# Changing a minibinder against RamA, mutant by mutant

The target is RamA, a DNA-binding transcriptional regulator from Pantoea coffeiphila. The site is a mostly helical surface where an exposed tryptophan and a patch of aliphatic side chains lie among positively charged arginines. All structures and binding effects described here are predicted by computation, and none is measured in a laboratory.

Target sequence: MDFQQETVDDILPWIDEHIGLPLHIQDVAARSGYSKWYFQRLFRQRMNQTLGSYIRERRLYYASQDLALTELTVLDIALRYGFESQQSFTRLFTRYFKAPPARWRRTQR

Starting binder, 81 residues: MSPAALILILFIFNFLFNHDEDFYPFAGRGDTNPDGTDFDDEEDAALEALFELEEEAAESGDADLREAYLILVAEFIRRQQ

A model of the two together, with the target as the first chain:
């Protein structure tokens, strides 16, 4: 029996499609057909960053677009992209963008 | 063994054997993952250190370093179960 094999590149659109849903390593790895360890290693080799780091950055990227392009509240945006609270989202967003979400939004207008 | 490799080993070891969810009970109740996602910053850092250690072992050809890497990887995999 041959395991179905998917490349990292084939998984990237799937990650974007599911960016607002739970993305556990076992679910991503199962999609790929590889073990948890082997997929994470393959991902790091292909993308030069860990799977977790990539997902975090994609969620922040999509959140930043909603901040700039919509009137959704910071809380609504945080929940849309899988953050458990506005506080957690604000801390991570600020670390990445160097400004809190509401302040950053104002600079984009 | 280079000082950089030793630092990686100690960091990975500390994560695997001294990282205790009870150590962060109040900082991480409902928010045990500091970034509020499915992935843990400390686990991601340990994983990156493992990949860096793999590269160092391959470049050096140091059999002891390779053995240390394999031991740490085996424990990391066991904990992901």
């Amino acid at each position: 029996m041959d395991f179905q094999q998917e490349t990292v590149d084939d998984i990237l659109p799937w990650i974007d499609e599911h960016i607002g849903l739970p993305l556990h390593i076992q679910d991503v790895a199962a999609r790929s057909g590889y073990s948890k360890w082997y997929f994470q290693r393959l991902f790091r080799q292909r993308m030069n960053q860990t799977l977790g780091s990539y997902i975090r950055e994609r969620r922040l990227y999509y959140a930043s677009q909603d901040l700039a392009l919509t009137e959704l509240t910071v809380l609504d945006i945080a929940l849309r992209y899988g953050f458990e609270s506005q506080q957690s989202f604000t801390r991570l967003f600020t670390r990445y963008f160097k400004a809190p979400p509401a302040r950053w939004r104002r600079t984009q207008r | 063994m280079s000082p950089a490799a030793l630092i990686l080993i100690l960091f990975i070891f500390n994560f695997l054997f001294n990282h205790d969810e009870d150590f962060y009970p109040f900082a991480g109740r409902g928010d045990t993952n500091p970034d509020g996602t499915d992935f843990d910053d400390e686990e991601d850092a340990a994983l990156e250190a493992l990949f860096e250690l793999e590269e160092e072992a391959a470049e050096s050809g140091d059999a002891d370093l390779r053995e240390a890497y394999l031991i740490l990887v085996a424990e990391f995999i066991r904990r992901q179960q």

In the starting model, the binder's second and third helices gather around target W37, while acidic side chains along the second helix pair with target R41, R44 and R56. The loop leading into that helix also reaches the target. Each mutant is made from the best design so far, called the incumbent, and compared with it. Its changes carry forward only if it becomes the new incumbent.

## The second helix and its neighbors

P34I/F39G/Y69I is predicted to impair binding severely. In the incumbent, binder F39, at the start of the second helix, rests against target I25, L51, G52 and I55. Binder P34 in the loop has no steady contact, and Y69 in the third helix only grazes target W37. The mutant cannot be placed reliably, so its contacts are unknown. Glycine would leave the hydrophobic patch uncovered and could loosen the helix, a plausible cause, although the other changes may contribute.

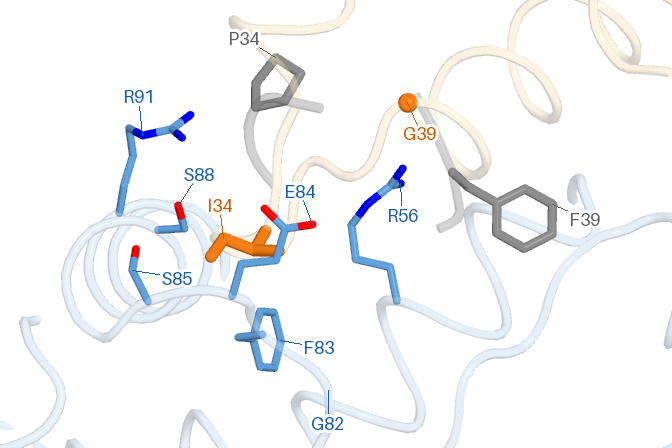
F39G and P34I, laid onto the incumbent's pose near target R56, F83, E84 and R91, with old side chains gray, new ones orange and target residues blue. Here and below, any dashes link polar atoms that lie close in one sampled model; the text counts only contacts that most of the models share.

For G36L/F51Y/Q80H, the predicted effect is negative. Binder G36 in the loop makes a backbone hydrogen bond with target E84, and binder F51 in the second helix lies against target W37, R41 and R44. In the binder's tail, Q80 hydrogen bonds with target K36 and Q40. No dependable pose emerges for the mutant. Leucine restricts a loop more than glycine, tyrosine adds a hydroxyl, and histidine alters hydrogen bond geometry; any of these could be responsible.

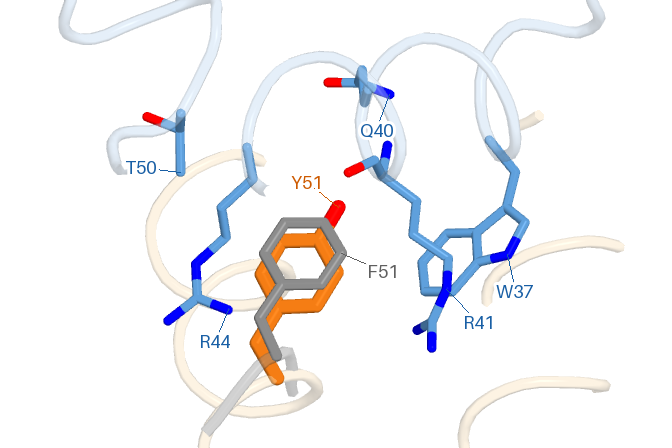
F51Y beside target W37, Q40, R41 and R44.

L47H/E54N/Y69F has a strongly negative predicted effect. On the incumbent's second helix, L47 nestles against target W37, Q40 and T50, and E54 forms a salt bridge with target R41. Histidine makes the first position more polar, and asparagine removes the charge from the second. Both are reasonable suspects, but the mutant's placement is uncertain, and neither can be separated from the loss of the hydroxyl at binder position 69.

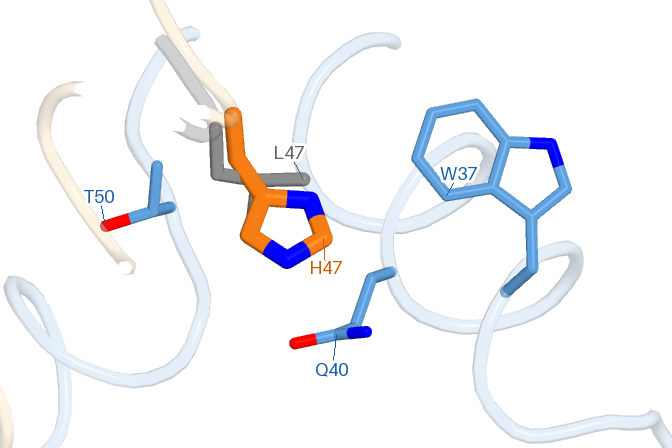
L47H laid onto the incumbent's pose, with target W37, Q40 and T50.

## Around the target's tryptophan

D41E/Y69F/I77L is predicted to improve binding and becomes the incumbent. On the binder's third helix, F69 now sits against target W37, which tyrosine only brushed. Binder L77 keeps isoleucine's contact with that ring and adds packing and a backbone hydrogen bond with target K36. On the second helix, the longer E41 trades a salt bridge with target R56 for one with R95.

Elsewhere, binder E54 gains a hydrogen bond and packing with target W37, while binder E55 loses its salt bridge to target R44. A closer fit around the tryptophan may explain the gain, though this mutant alone cannot apportion the credit.

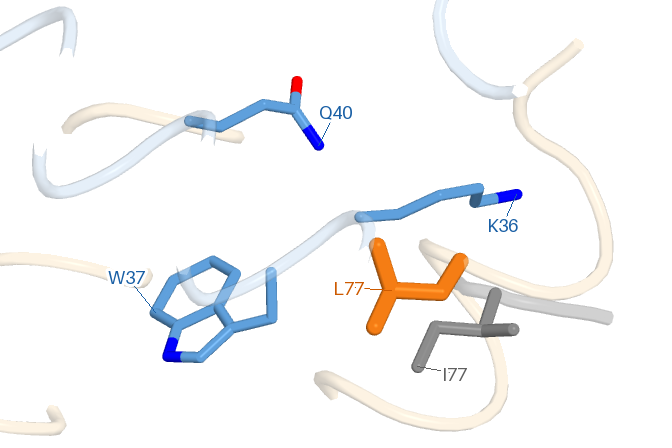
I77L with target K36, W37 and Q40, the old binder laid onto the new pose.

G30Y/F51D is predicted to impair binding greatly. Binder G30 in the loop has no lasting target contact, whereas binder F51 now covers target W37, Q40, R41 and R44. The mutant has no trustworthy pose. An aspartate near arginines may look attractive, but arginine also offers a hydrocarbon stem to pack against, and a short, charged side chain probably serves neither those stems nor the tryptophan. The loss of a flexible glycine may add to the cost.

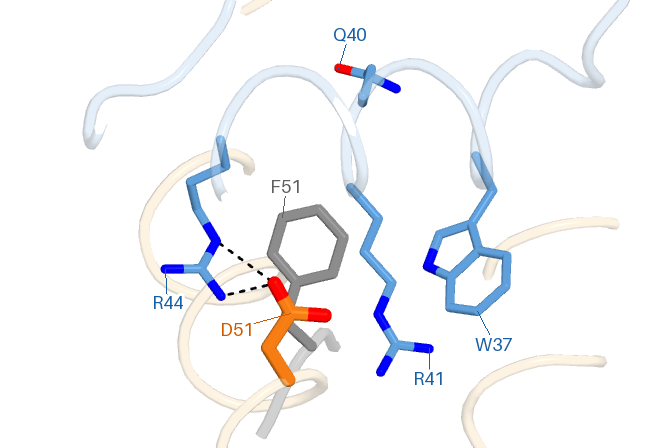
F51D among target W37, Q40, R41 and R44.

The single reversion L77I has a negative predicted effect. Isoleucine still touches target W37 but gives up the packing and backbone hydrogen bond with target K36. Binder E54 also loses its contacts with the tryptophan, and gains near the start of the second helix do not compensate. This isolates a benefit of leucine. The side chains are isomers, so shape is the likely reason: isoleucine branches next to the backbone, while leucine branches farther out and sits more easily in a helix.

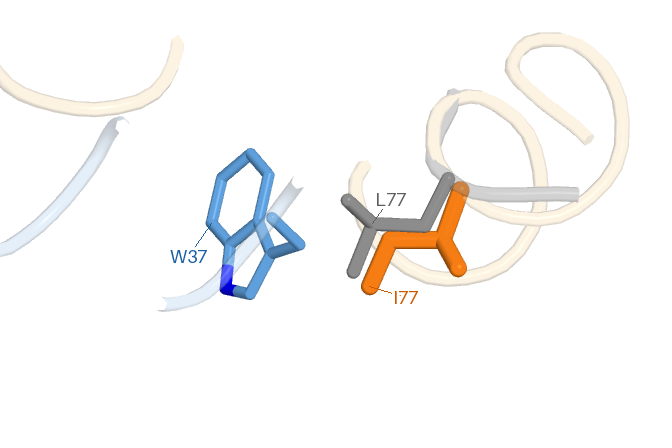
L77I next to target W37, the old binder laid onto the new pose.

L77K is also predicted to impair binding. Lysine maintains contact with target W37 but loses target K36, and binder E54 and F69 both come away from the tryptophan. Repulsion between the lysines may play a part. Since uncharged isoleucine loses the same K36 contacts, however, the simpler inference is that leucine's shape fits this spot better.

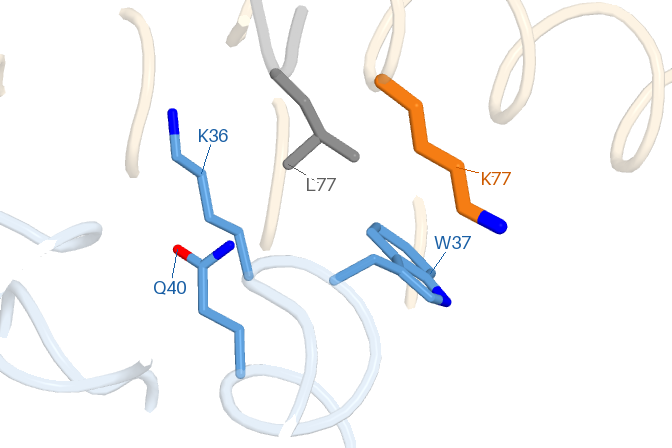
L77K with target K36, W37 and Q40.

## The arginines and the binder's tail

With R29K/D40E/L50Y, the predicted effect is strongly negative. Binder R29 in the loop and D40 in the second helix make only glancing contact with target E84 and R56, respectively, and both changes preserve charge. Binder L50, farther along the helix, leans directly on target W37. A bulky tyrosine could crowd that ring, but the changes come together and the model offers no reliable arrangement in which to check the idea.

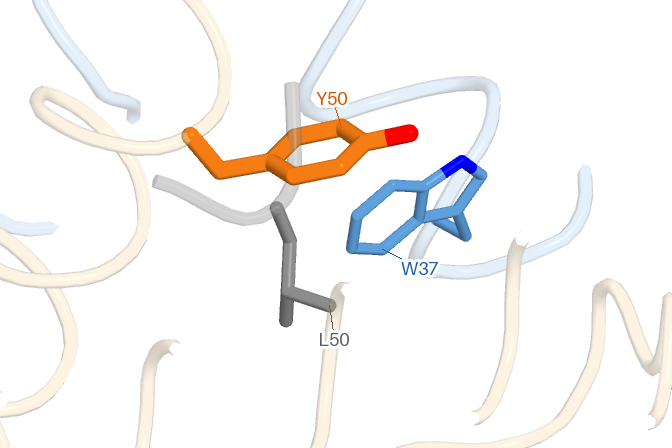
L50Y beside target W37.

D38M/E41Y/Q80W is predicted to impair binding by a wide margin. In the incumbent, loop residue D38 pairs with target R59, and binder E41 with target R95. Binder Q80 touches target I25 and hydrogen bonds with target K36 and Q40. The mutant finds no convincing pose. It removes negative charge facing a positive surface and replaces an amide with a large ring, so several losses may add up.

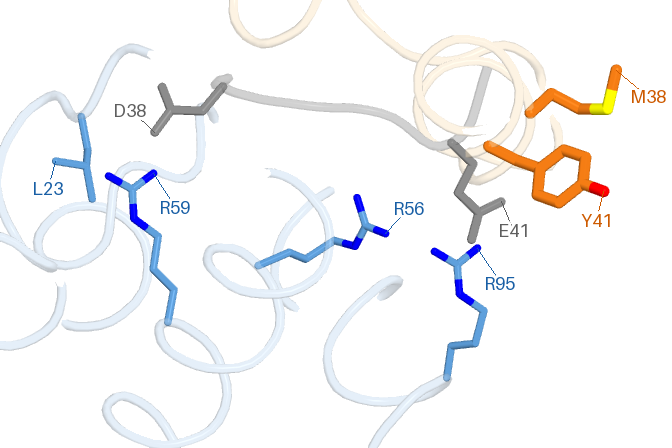
D38M and E41Y laid onto the incumbent's pose, with target L23, R56, R59 and R95.

A large negative effect is predicted for L50D/E54Y. Both binder positions flank target W37: L50 supplies a nonpolar surface, while E54 touches the ring, hydrogen bonds to it and pairs with target R41. The new contacts cannot be read with confidence. The changes put a charge where there was hydrophobic packing and remove one where it had a partner, and either could disrupt the fit.

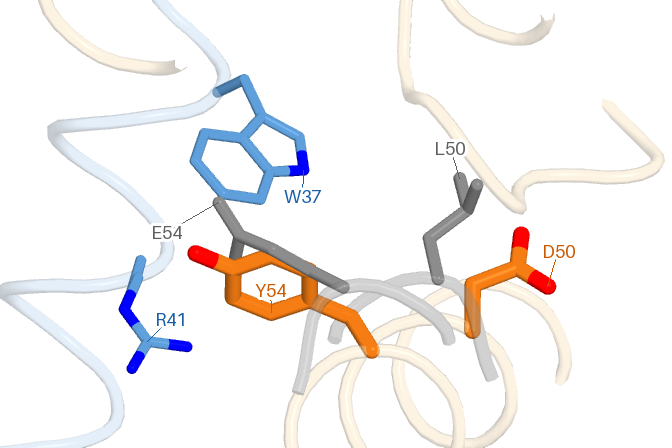
E54Y and L50D with target W37 and R41.

D40E/Q80N is predicted to impair binding. Binder position 40 only skims target R56 with either acid. Binder N80, one methylene shorter than glutamine, loses the hydrogen bonds to target K36 and Q40 and scarcely reaches target I25. The pose shifts, and binder Q81 loses its backbone hydrogen bond with target I25. The contacts suggest that glutamine's reach helps hold the tail in place, although that change is not tested alone.

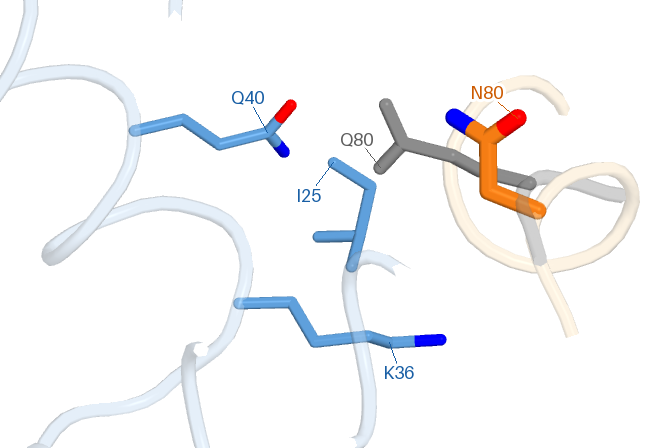
Q80N near target I25, K36 and Q40.

## The hydrophobic face of the helices

For F69K alone, the predicted effect is strongly negative. The incumbent's phenylalanine lies against target W37, and with lysine there the complex can no longer be modelled confidently. A flexible, charged side chain is probably a poor substitute for a flat nonpolar ring, particularly near a positively charged target surface. It might also disturb packing between the binder's own helices.

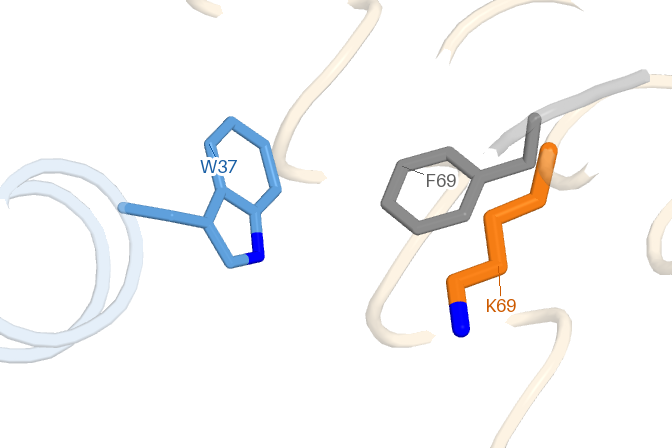
F69K laid onto the incumbent's pose beside target W37.

L47F is predicted to impair binding. Phenylalanine retains leucine's contacts with target W37 and T50 and extends to target Q40 and R44. Meanwhile, binder F51 loses touch with target Q40, and binder Q80 and Q81 lose their backbone hydrogen bonds to target K36 and I25. The larger ring seems to win its contacts at the expense of others, which shows why a change must be judged across the whole interface.

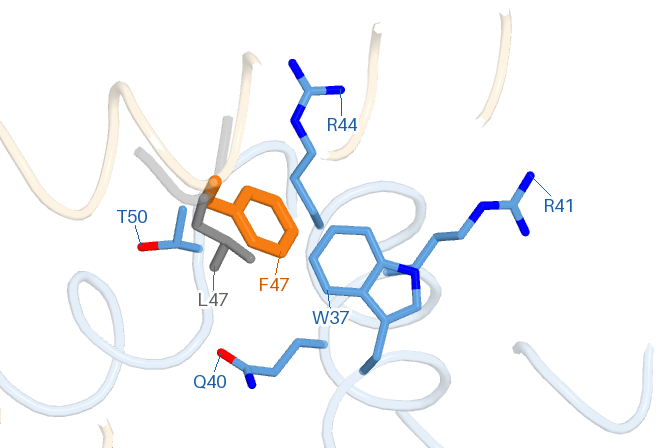
L47F among target W37, Q40, R44 and T50.

The predicted effect of L47N/F51E/F69H is sharply negative. All three binder positions present nonpolar side chains to target W37 in the incumbent, and all become polar or charged. No credible pose results. The individual effects cannot be separated, but the outcome fits the idea that the tryptophan needs hydrophobic surroundings, since polar groups pay a price to shed their water.

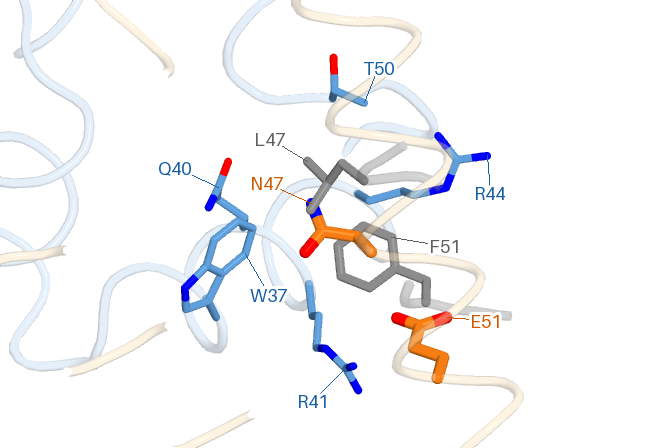
F51E and L47N with target W37, Q40, R41, R44 and T50.

F51L has a positive predicted effect, making this mutant the incumbent. Leucine keeps the contacts with target W37, R41 and R44 and lets go of target Q40. The pose shifts, and the binder's loop engages differently: its R29 hydrogen bonds to the backbone of target G82, and its T32 meets target R91. Binder R29 also approaches the like charge of target R59, a possible cost. A smaller side chain that is still hydrophobic may let the binder settle better while preserving the central packing.

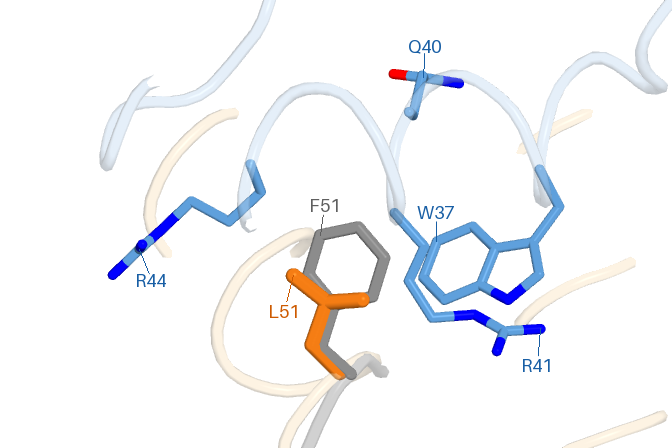
F51L with target W37, Q40, R41 and R44.

## The long loop and the edges of the interface

D38Q/E54Q is predicted to impair binding. In the incumbent's shifted pose, binder D38 forms salt bridges with target R91 and R95; glutamine there merely brushes target H24. Binder Q54 preserves the hydrogen bond and packing with target W37 but loses the salt bridge to target R41. The binder moves, and its loop loses hydrogen bonds to target G82 and R91. Amides cannot replace ion pairs, so charge probably matters at one or both positions.

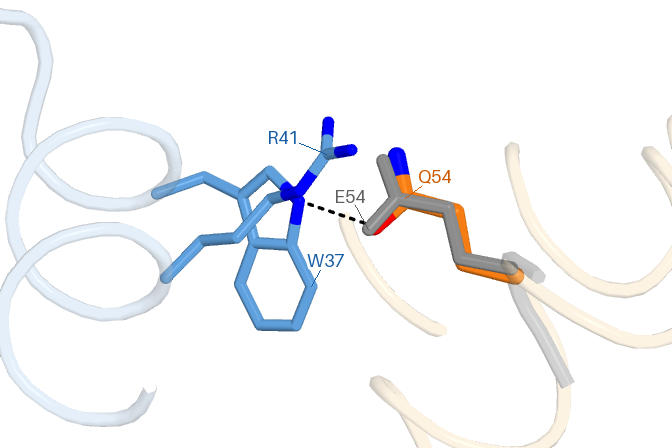
E54Q beside target W37 and R41.

E41A/F76Y is predicted to improve binding, and both changes pass into the new incumbent. Alanine gives up binder E41's packing and salt bridge with target R95. Binder position 76, in the third helix, has no steady target contact just before or after the change, so local contacts do not explain the gain.

The pose shifts again, bringing binder P25 against target I25, with a backbone hydrogen bond to target R56, and binder F26 against target L23. Like charges also separate: binder R29 from target R59, and binder D31 from target E84. The benefit may come from this reseating of the loop, but neither change can be credited individually.

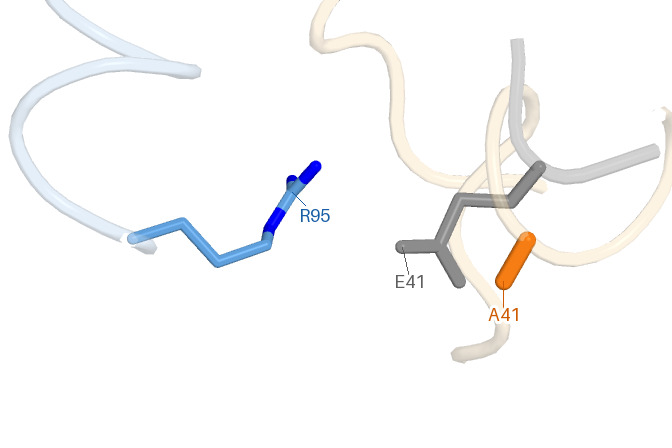
E41A with target R95.

For L51P/Q81R, the predicted effect is heavily negative. Binder L51 rests on target W37, R41 and R44, and the binder's last residue, Q81, makes a backbone hydrogen bond with target I25. The mutant's position on the target is unresolved. Proline lacks the backbone hydrogen that a helix needs and probably distorts the second helix, while the added arginine may be unwelcome near a positive surface.

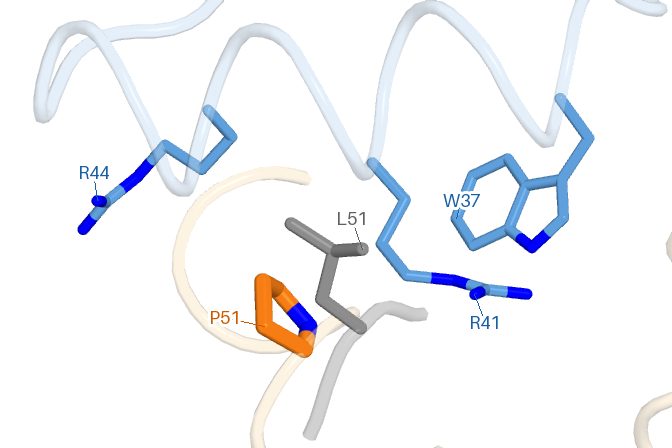
L51P laid onto the incumbent's pose, with target W37, R41 and R44.

A4K/D40E is predicted to leave binding about the same, so the incumbent stays. Binder position 4, in the first helix, makes no steady contact in either form. Binder E40 keeps aspartate's contact with target R56, reaches target L92 and forms a salt bridge with target R91. However, binder D31 loses its own salt bridge to that arginine, and binder G30 its backbone hydrogen bond. The arginine appears to exchange partners with little net gain.

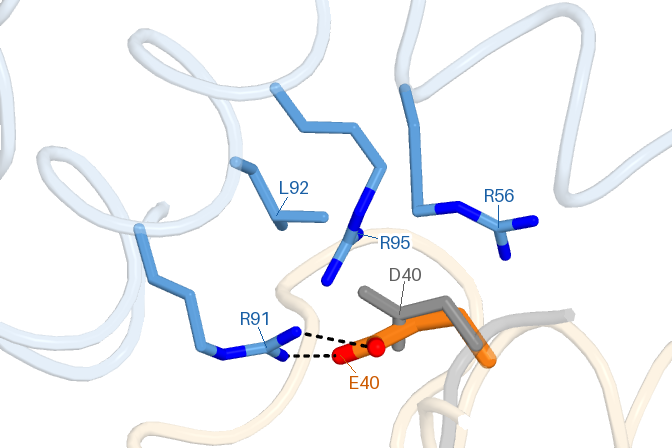
D40E among target R56, R91, L92 and R95.

## The interface as a whole

The best design carries D41A/F51L/Y69F/F76Y/I77L relative to the start and is predicted to bind far better, with a confidently modelled interface.

Final binder: MSPAALILILFIFNFLFNHDEDFYPFAGRGDTNPDGTDFDAEEDAALEALLELEEEAAESGDADLREAFLILVAEYLRRQQ

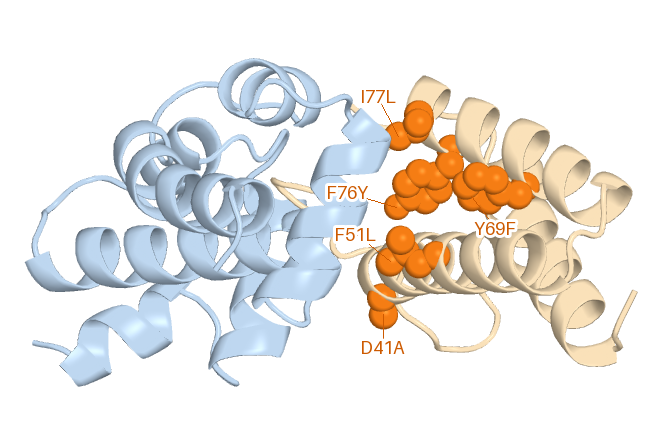
The whole final complex, with the target pale blue, the binder pale orange and side chains that differ from the start as orange spheres.

The predictions favor a hydrophobic cradle for target W37, built from binder L47, L50, L51, F69, V73 and L77. Fit appears to count for more than size. Single changes favor leucine over phenylalanine at 47 and 51, leucine over isoleucine or lysine at 77, and phenylalanine over lysine at 69.

Around this core, the favored design sets acids against arginines: binder E54 with target R41, binder E48 with target R44, binder D44 with target R56, and binder D31 and D38 with target R91 and R95. Not every salt bridge is needed, as alanine at binder position 41 shows. In the tail, the predictions lean toward glutamine at 80, which reaches target K36 and Q40. In the final loop, binder F26 covers the hydrophobic patch around target I25, L51 and I55, although no mutant tests that position.

The predictions argue against charged or strongly polar side chains in the cradle, extra bulk at binder positions 47 and 50, proline within the second helix, and removing the charges at 38 and 54 together. Several of these warnings rest on combined changes and are less certain than those drawn from a single change.